# Designing a minibinder against a low molecular weight phosphotyrosine protein phosphatase

This site on the low molecular weight phosphotyrosine protein phosphatase of Nymphalidae butterflies mixes aromatic side chains with charged and polar ones, mostly on loops. A binder has to cover greasy surfaces while accommodating the charges beside them.

Target: MADTTRKALFVCLGNSCRSPIAEGVFQKTVNKMAQGHLWEIDSAGIADWNVGYPPTNRAKNTMKRHDVPYNNVGRHITQEDFNNFDFIFGMDESNMKDLREMAPDGCKAKIFLLGEFDPEGEIIIRDPYFDNHDRGFEKCYQQVVRCSKGFLEWLEQRSDM

Starting minibinder, 69 residues: RRPVHLSPERRREIAALVRRLAREEGGEAGEEILQSLARFNRPDFLMRLLRNYAKVSPEAAALLRRVEQ

Here is the predicted structure of the unmutated complex.
């Protein structure tokens, strides 16, 4: 087991809009820091609706506009994830409620609301699925960029995380 | 939140309404909703769509009230 590798899981309801963007952005962020080899990054959905399917076109287009590589497909979160990942991030309060209810007692994972790491204080990353345009996807991207950096800065200040 | 139990008739009624509303909406949002409905027809997903359309469609709101009483 690579004891220097940290594992991060990004979770939203369907794993088709927000969590793919978060996964891709976080990977790009750590790669830019020359730390990509220190991280294993994945995403998953509370619902199993999109298992095996790529993200929605608007999510893919948003990532493409920002040069964020992404090739993963949707998957359902599992009980094993809570002991496999060091960090599990929800996007909104509904995600957090579901994650806390699913988490085994004493599990390895620390479960965070991703938006808590946003220095601009936008703590909820809203589900843009029903928007008639892609502006909500762009906002999600911008929030995730800030949160990725904020989390990594927070983690760096802690000696034994 | 407990799973919503929907009869086959109720599922058909909700699916037909939300499919029509998605077609009327159009755009990428409408197309993605229609693609999702073609892939799966799950009670929890149908209820998510119904609740969303109930915000702007009196017909959807009336159906939601009947389903949830």
């Amino acid at each position: 087991m690579a004891d220097t590798t940290r594992k991060a899981l990004f979770v939203c309801l369907g794993n088709s809009c927000r969590s793919p963007i978060a996964e891709g952005v976080f990977q790009k962020t750590v790669n830019k820091m020359a730390q990509g080899h220190l991280w294993e990054i994945d995403s998953a959905g509370i619902a199993d609706w999109n298992v095996g399917y790529p993200p929605t076109n608007r999510a893919k287009n948003t990532m493409k506009r920002h040069d964020v590589p992404y090739n993963n497909v949707g998957r359902h979160i599992t009980q094993e994830d809570f002991n496999n990942f060091d960090f599990i991030f929800g996007m909104d309060e509904s995600n957090m409620k579901d994650l806390r209810e699913m988490a085994p007692d004493g599990c390895k994972a620390k479960i965070f609301l991703l938006g808590e790491f946003d220095p601009e204080g936008e703590i909820i990353i809203r589900d843009p699925y029903f928007d008639n345009h892609d502006r909500g996807f762009e906002k999600c991207y911008q929030q995730v960029v800030r949160c990725s950096k904020g989390f990594l800065e927070w983690l760096e200040q802690r000696s034994d995380m | 939140r407990r799973p919503v139990h929907l009869s086959p008739e109720r599922r058909r009624e909700i699916a037909a309404l939300v499919r029509r509303l998605a077609r009327e909406e159009g755009g990428e949002a409408g197309e993605e909703i229609l693609q999702s409905l073609a892939r799966f027809n799950r009670p929890d997903f149908l209820m998510r769509l119904l609740r969303n359309y109930a915000k702007v469609s009196p017909e959807a709101a009336a159906l939601l009230r009947r389903v949830e009483q």

All structures and outcomes here are computed predictions, not laboratory measurements. Each round mutates the parent, meaning the best design so far. Mutations always refer to the binder.

## Round 1: F45D

F45, in helix 3, packs against target W49. If F45D goes ahead, the parent is predicted to remain the better binder. The variant has no reliable pose, probably because a small, charged aspartate cannot replace ring-to-ring packing.

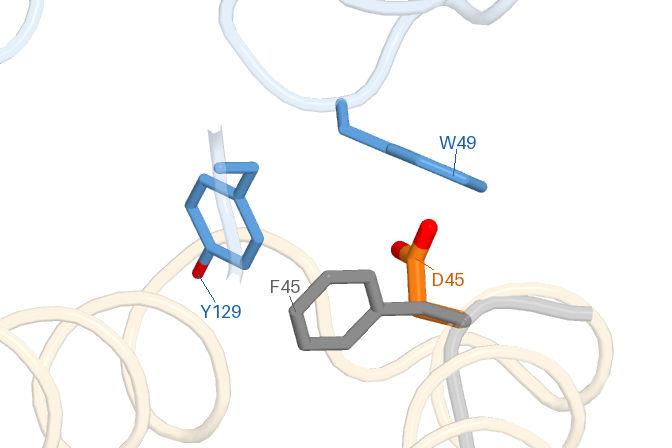
F45D on the parent's pose near target W49 and Y129, with the old side chain gray, the new one orange and target residues blue. Each close-up shows one of several predicted models, with close polar atoms joined by dashes; the text goes by what most predictions agree on, which may be fewer bonds.

## Round 2: F40N

F40, in the loop between helices 2 and 3, also lies against target W49. F40N is predicted to help binding and is carried forward. The asparagine only grazes W49, so contacts do not explain the gain, though a polar residue may suit this loop better.

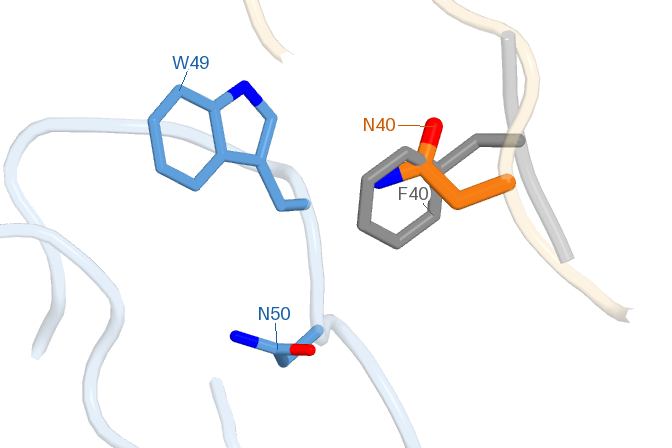
F40N with target W49 and N50.

## Round 3: E28A

E28, in helix 2, rests against target R58. With E28A, predicted binding goes down sharply, and the binder cannot be placed with confidence. Alanine likely lacks both the reach and the negative charge that suit an arginine neighbor.

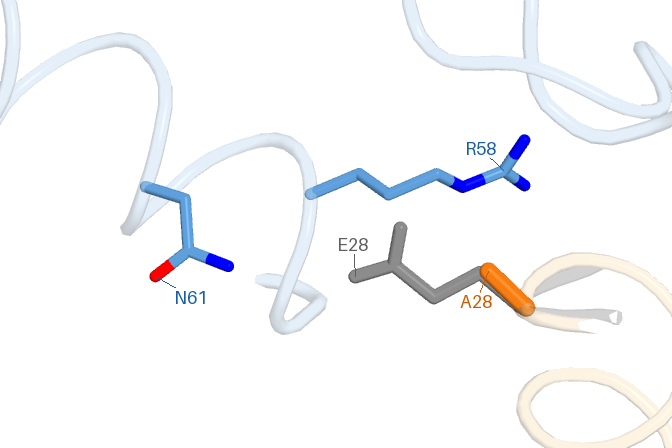
E28A on the parent's pose, near target R58 and N61.

## Round 4: D44N

D44, in helix 3, packs on target W49 and hydrogen-bonds to it. Relative to the parent, D44N makes the predicted interaction much weaker, with no dependable pose. Asparagine is about the same size, which suggests that the carboxylate itself matters, perhaps as a stronger hydrogen-bond acceptor.

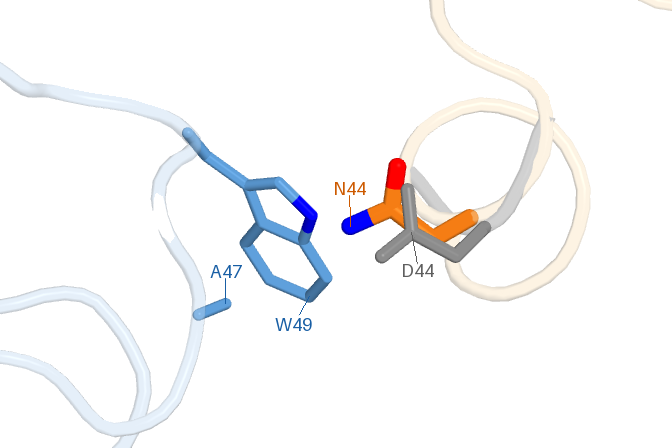
D44N on the parent's pose, near target A47 and W49.

## Round 5: E32W

E32, in helix 2, lies along target R58, forming a salt bridge and a hydrogen bond to its backbone. If E32W goes ahead, the parent is expected to be the far better binder. The pose becomes uncertain, possibly because a rigid indole is too bulky here.

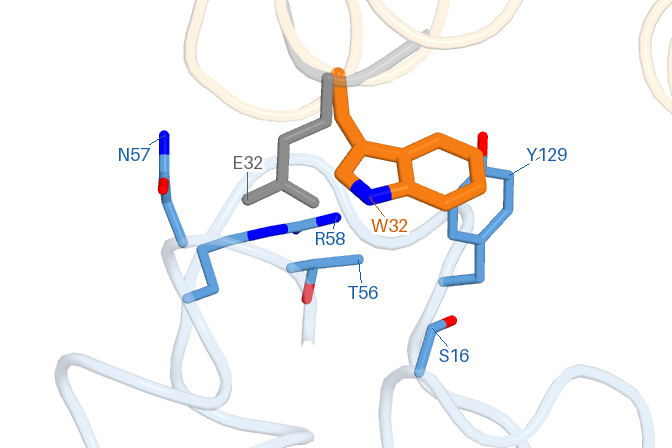
E32W on the parent's pose, near target T56, R58 and Y129.

## Round 6: R39D

R39, in helix 2, hydrogen-bonds to target N50 and packs on target Y53. R39D is predicted to hurt binding badly, and no clear binding mode emerges. Aspartate is probably too short to span both partners, and it cannot donate a side-chain hydrogen bond.

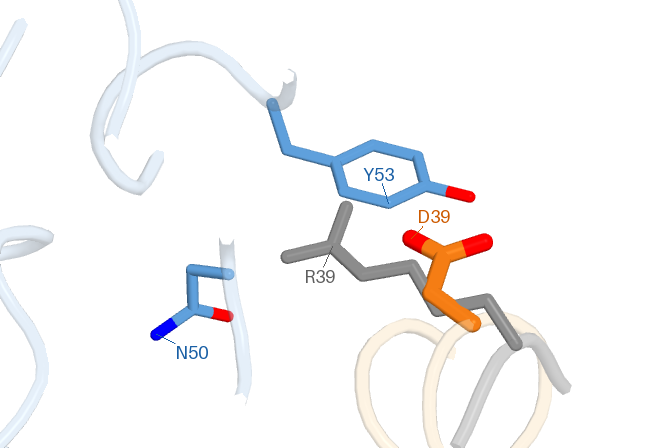
R39D on the parent's pose, near target N50 and Y53.

## Round 7: F45W

This mutation enlarges the ring that meets target W49. With F45W, modelled binding drops steeply and the placement is unreliable. Together with F45D, this suggests that the position needs a hydrophobic group of about phenylalanine's size.

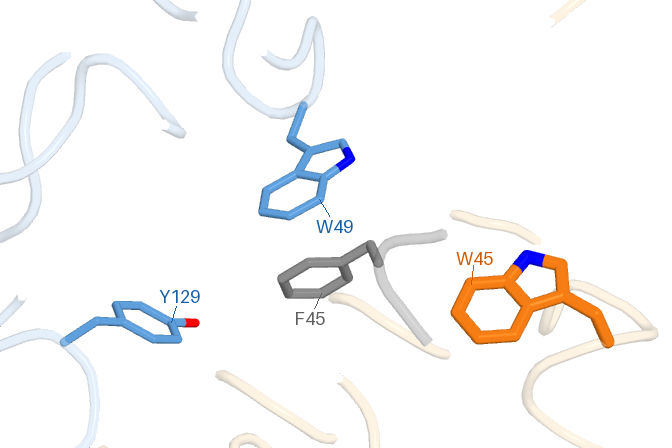
F45W on the parent's pose, near target W49 and Y129.

## Round 8: N52V

N52, in helix 3, packs against target F130. Relative to the parent, N52V makes the computed interaction much weaker and leaves the pose in doubt. Valine might seem a natural partner for phenylalanine, but its branching close to the backbone may fit this helix poorly.

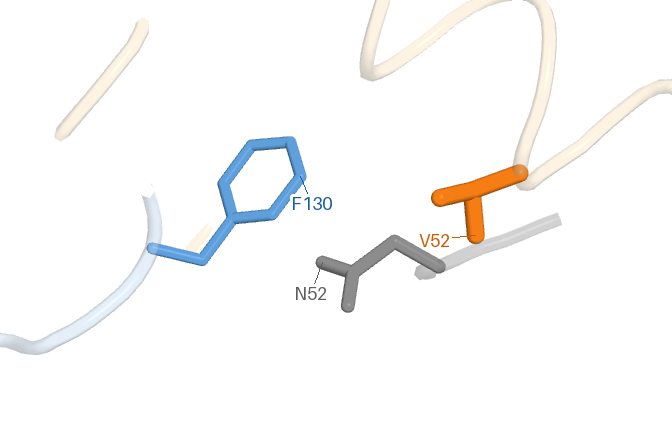
N52V with target F130.

## Round 9: R39I

A hydrophobic residue replaces the arginine that spans target N50 and Y53. If R39I goes ahead, the parent is predicted to stay far ahead. Again there is no trustworthy pose. Like aspartate, isoleucine lacks arginine's length and donor groups, the likely shared cause.

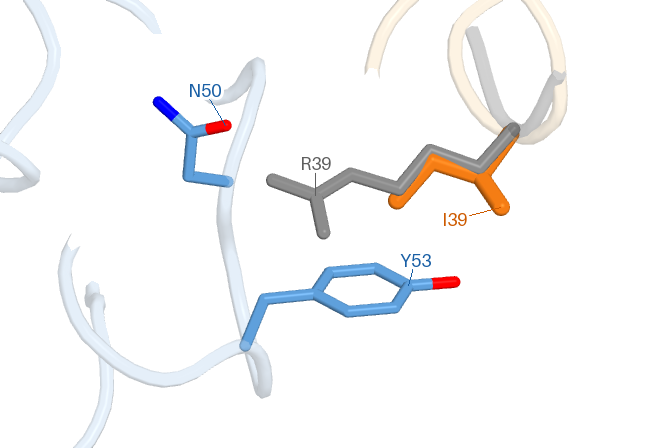
R39I on the parent's pose, near target N50 and Y53.

## Round 10: N52I

Isoleucine puts more hydrocarbon where N52 touches target F130. N52I is expected to hurt binding severely, and the complex is poorly defined. Both replacements are branched and nonpolar, so either their shape or the loss of the amide could be responsible.

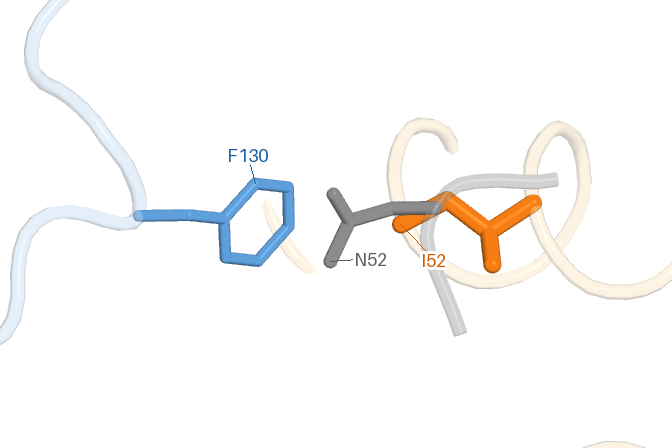
N52I with target F130.

## Round 11: E28R

This mutation reverses the charge that lies against target R58. With E28R, predicted binding falls a long way, without a convincing pose. Repulsion from R58 is plausible, but alanine also fares badly, so losing the glutamate may be enough.

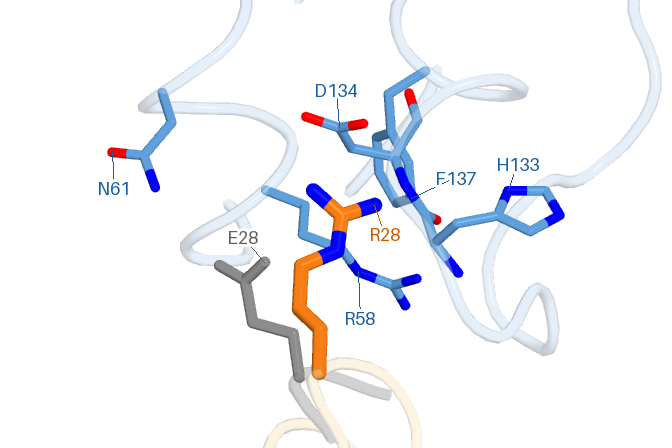
E28R on the parent's pose, near target R58, N61 and D134.

## Round 12: R48W

R48, in helix 3, packs on target L13, W49 and F130 and forms a salt bridge with target D127. Relative to the parent, R48W makes the predicted interaction much stronger and is carried forward. Tryptophan gives up the salt bridge, keeps the packing and adds target Y129. A broad ring probably fills this largely aromatic pocket better. Elsewhere, binder R1 gains a salt bridge with target D98, and binder D44 now sits near the like-charged target D48.

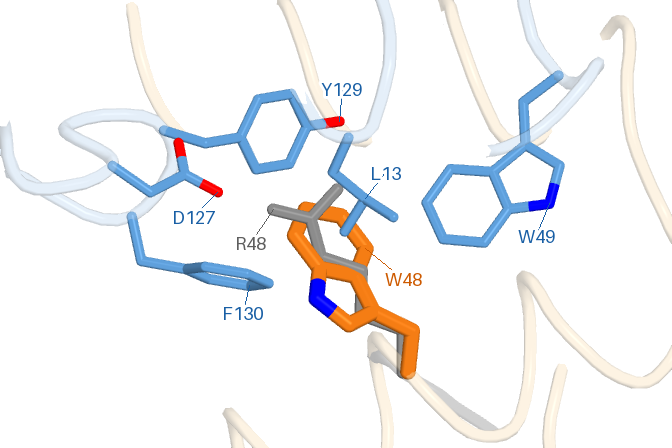
R48W with target L13, W49, D127, Y129 and F130.

## Round 13: E25Q

E25, in helix 1, rests on target N132. If E25Q goes ahead, the parent is predicted to be outperformed, so the variant replaces it. Glutamine keeps the packing and hydrogen-bonds to both N132 and the backbone of target F130. Binder Y53 also comes to rest on F130. The gain likely arises because an amide can donate hydrogen bonds as well as accept them.

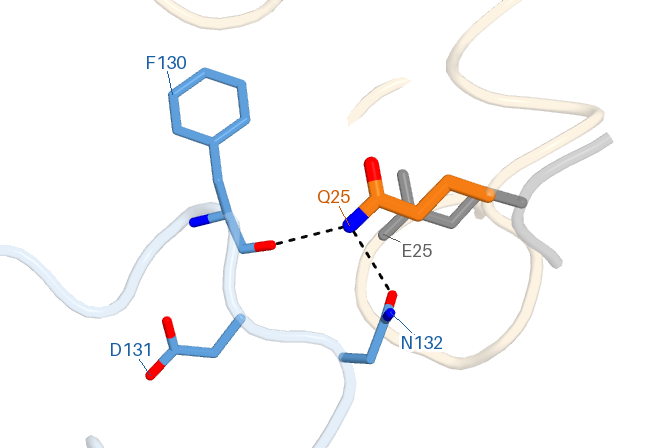
E25Q with target F130, D131 and N132.

## Round 14: D44Y

D44 still packs on and hydrogen-bonds to target W49, close to the negative target D48. D44Y is predicted to hurt binding greatly. Tyrosine removes the like-charge pairing and keeps the packing, but loses the hydrogen bond. As with D44N, the carboxylate appears to be worth more than any repulsion it brings.

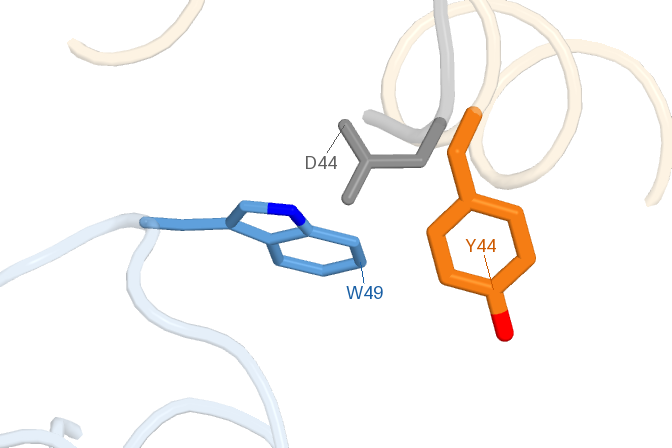
D44Y with target W49.

## Round 15: R42I

R42, in the loop before helix 3, forms a salt bridge with target D48. With R42I, computed binding goes down. Isoleucine merely brushes target D48 and W49, apparently too little to make up for the lost charge pair.

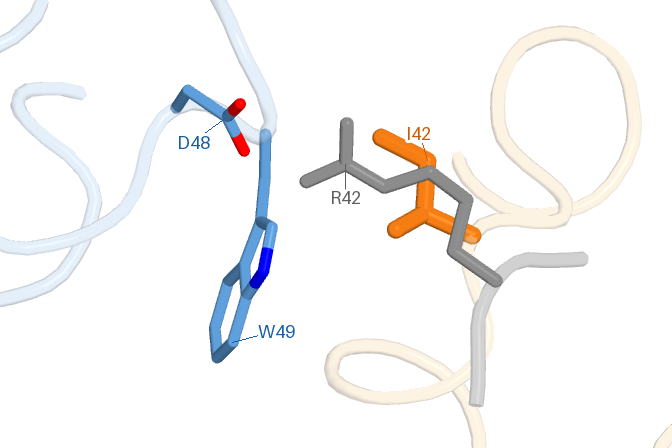
R42I with target D48 and W49.

## Round 16: W48Y

W48 sits among target L13, W49, Y129 and F130. Relative to the parent, W48Y makes the predicted interaction neither stronger nor weaker, and tryptophan stays. Tyrosine touches the same residues and adds a hydrogen bond to target D127. Aromatic packing thus seems to matter more than a polar link to D127.

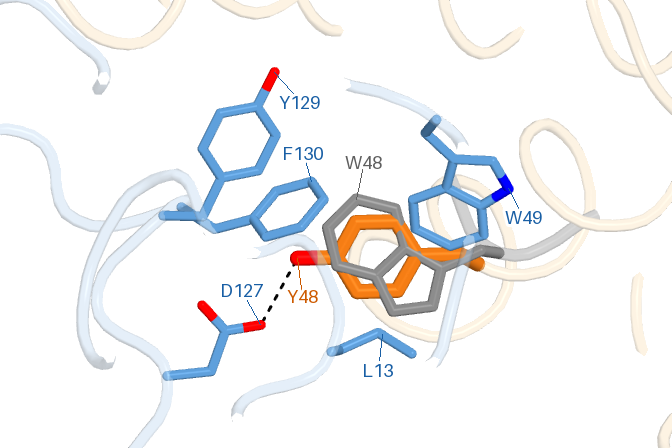
W48Y with target L13, W49, D127, Y129 and F130.

## Round 17: E32M

E32 now packs on target T56 as well as R58, retaining its salt bridge and backbone hydrogen bond to R58. If E32M goes ahead, the parent is expected to be matched, so glutamate stays. Methionine loses those polar bonds but packs on target T56, R58 and Y129, while binder E28 takes up a salt bridge with R58. These changes may compensate, and the contrast with tryptophan suggests that a slender, flexible shape counts more than charge.

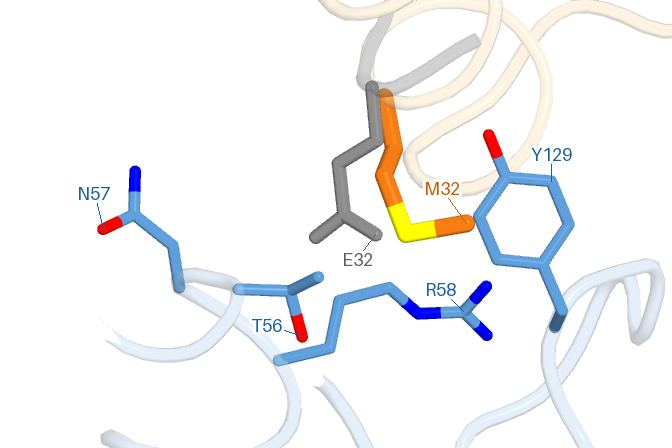
E32M with target T56, R58 and Y129.

## Round 18: A29F

A29, in helix 2, makes only glancing contact with target R58, Y129, D131 and N132. A29F is predicted to hurt binding heavily. The ring packs on target R58, Y129 and F130, but binder Q25 loses its hydrogen bond to the F130 backbone. The added bulk probably pushes that loop out of register with the binder.

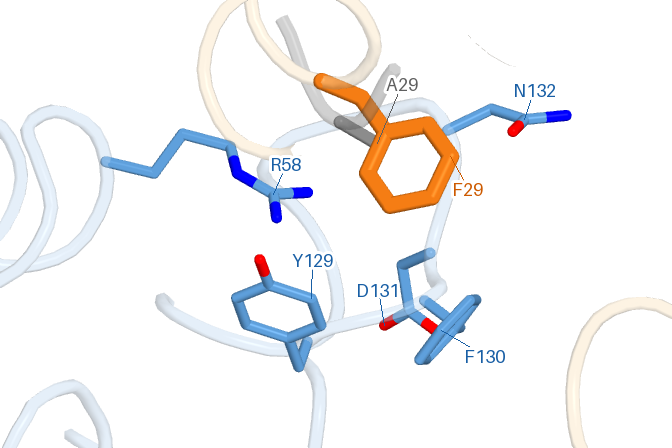
A29F with target R58, Y129, F130, D131 and N132.

## Round 19: I33Y

I33, in helix 2, packs on target Y129 and F130. With I33Y, modelled binding goes far down. Tyrosine keeps that packing and hydrogen-bonds to the backbone of both residues, binder E28 gains a hydrogen bond to target N61, and binder A29 meets target N132. However, Q25 again loses its bond to the F130 backbone. That loss may signal crowding, though the contacts do not fully explain so large a drop.

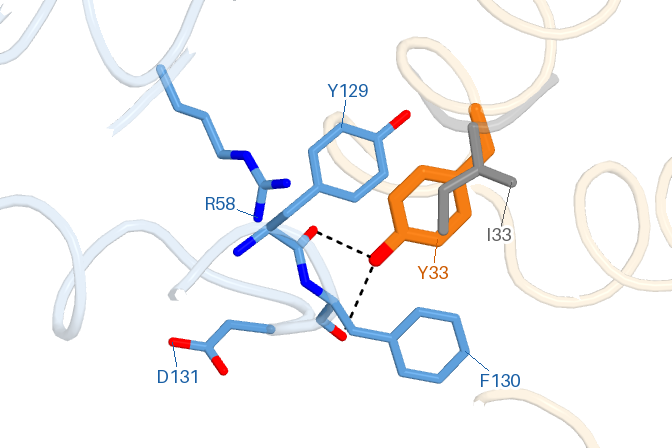
I33Y with target R58, Y129, F130 and D131.

## The final design

The best design is E25Q/F40N/R48W. It has a confidently modelled interface and is predicted to bind far better than the start.

Final sequence: RRPVHLSPERRREIAALVRRLAREQGGEAGEEILQSLARNNRPDFLMWLLRNYAKVSPEAAALLRRVEQ

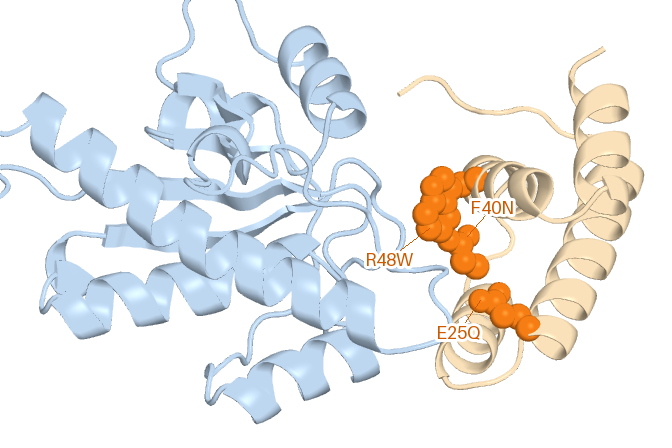
The final complex, with the target pale blue, the binder pale orange and the mutated side chains as orange spheres.

## What this target wants from a binder

The predictions favor tryptophan or tyrosine at binder position 48, set among target L13, W49, Y129 and F130. Around it, they favor F45 and D44 against target W49, N52 against target F130, and a small polar residue over phenylalanine at loop position 40.

Toward the edges, they favor Q25 bonding to target N132 and the F130 backbone, R39 spanning target N50 and Y53, and R42 paired with target D48. Beside target R58, they prefer glutamate at 28 and a flexible chain, glutamate or methionine, at 32.

They argue against larger rings at 29, 32, 33 and 45, branched hydrophobic residues at 39, 42 and 52, and removal of the acids at 28 and 44. Extra contacts alone do not improve predicted binding, especially when they come at the cost of the hydrogen bond from Q25 to the F130 backbone.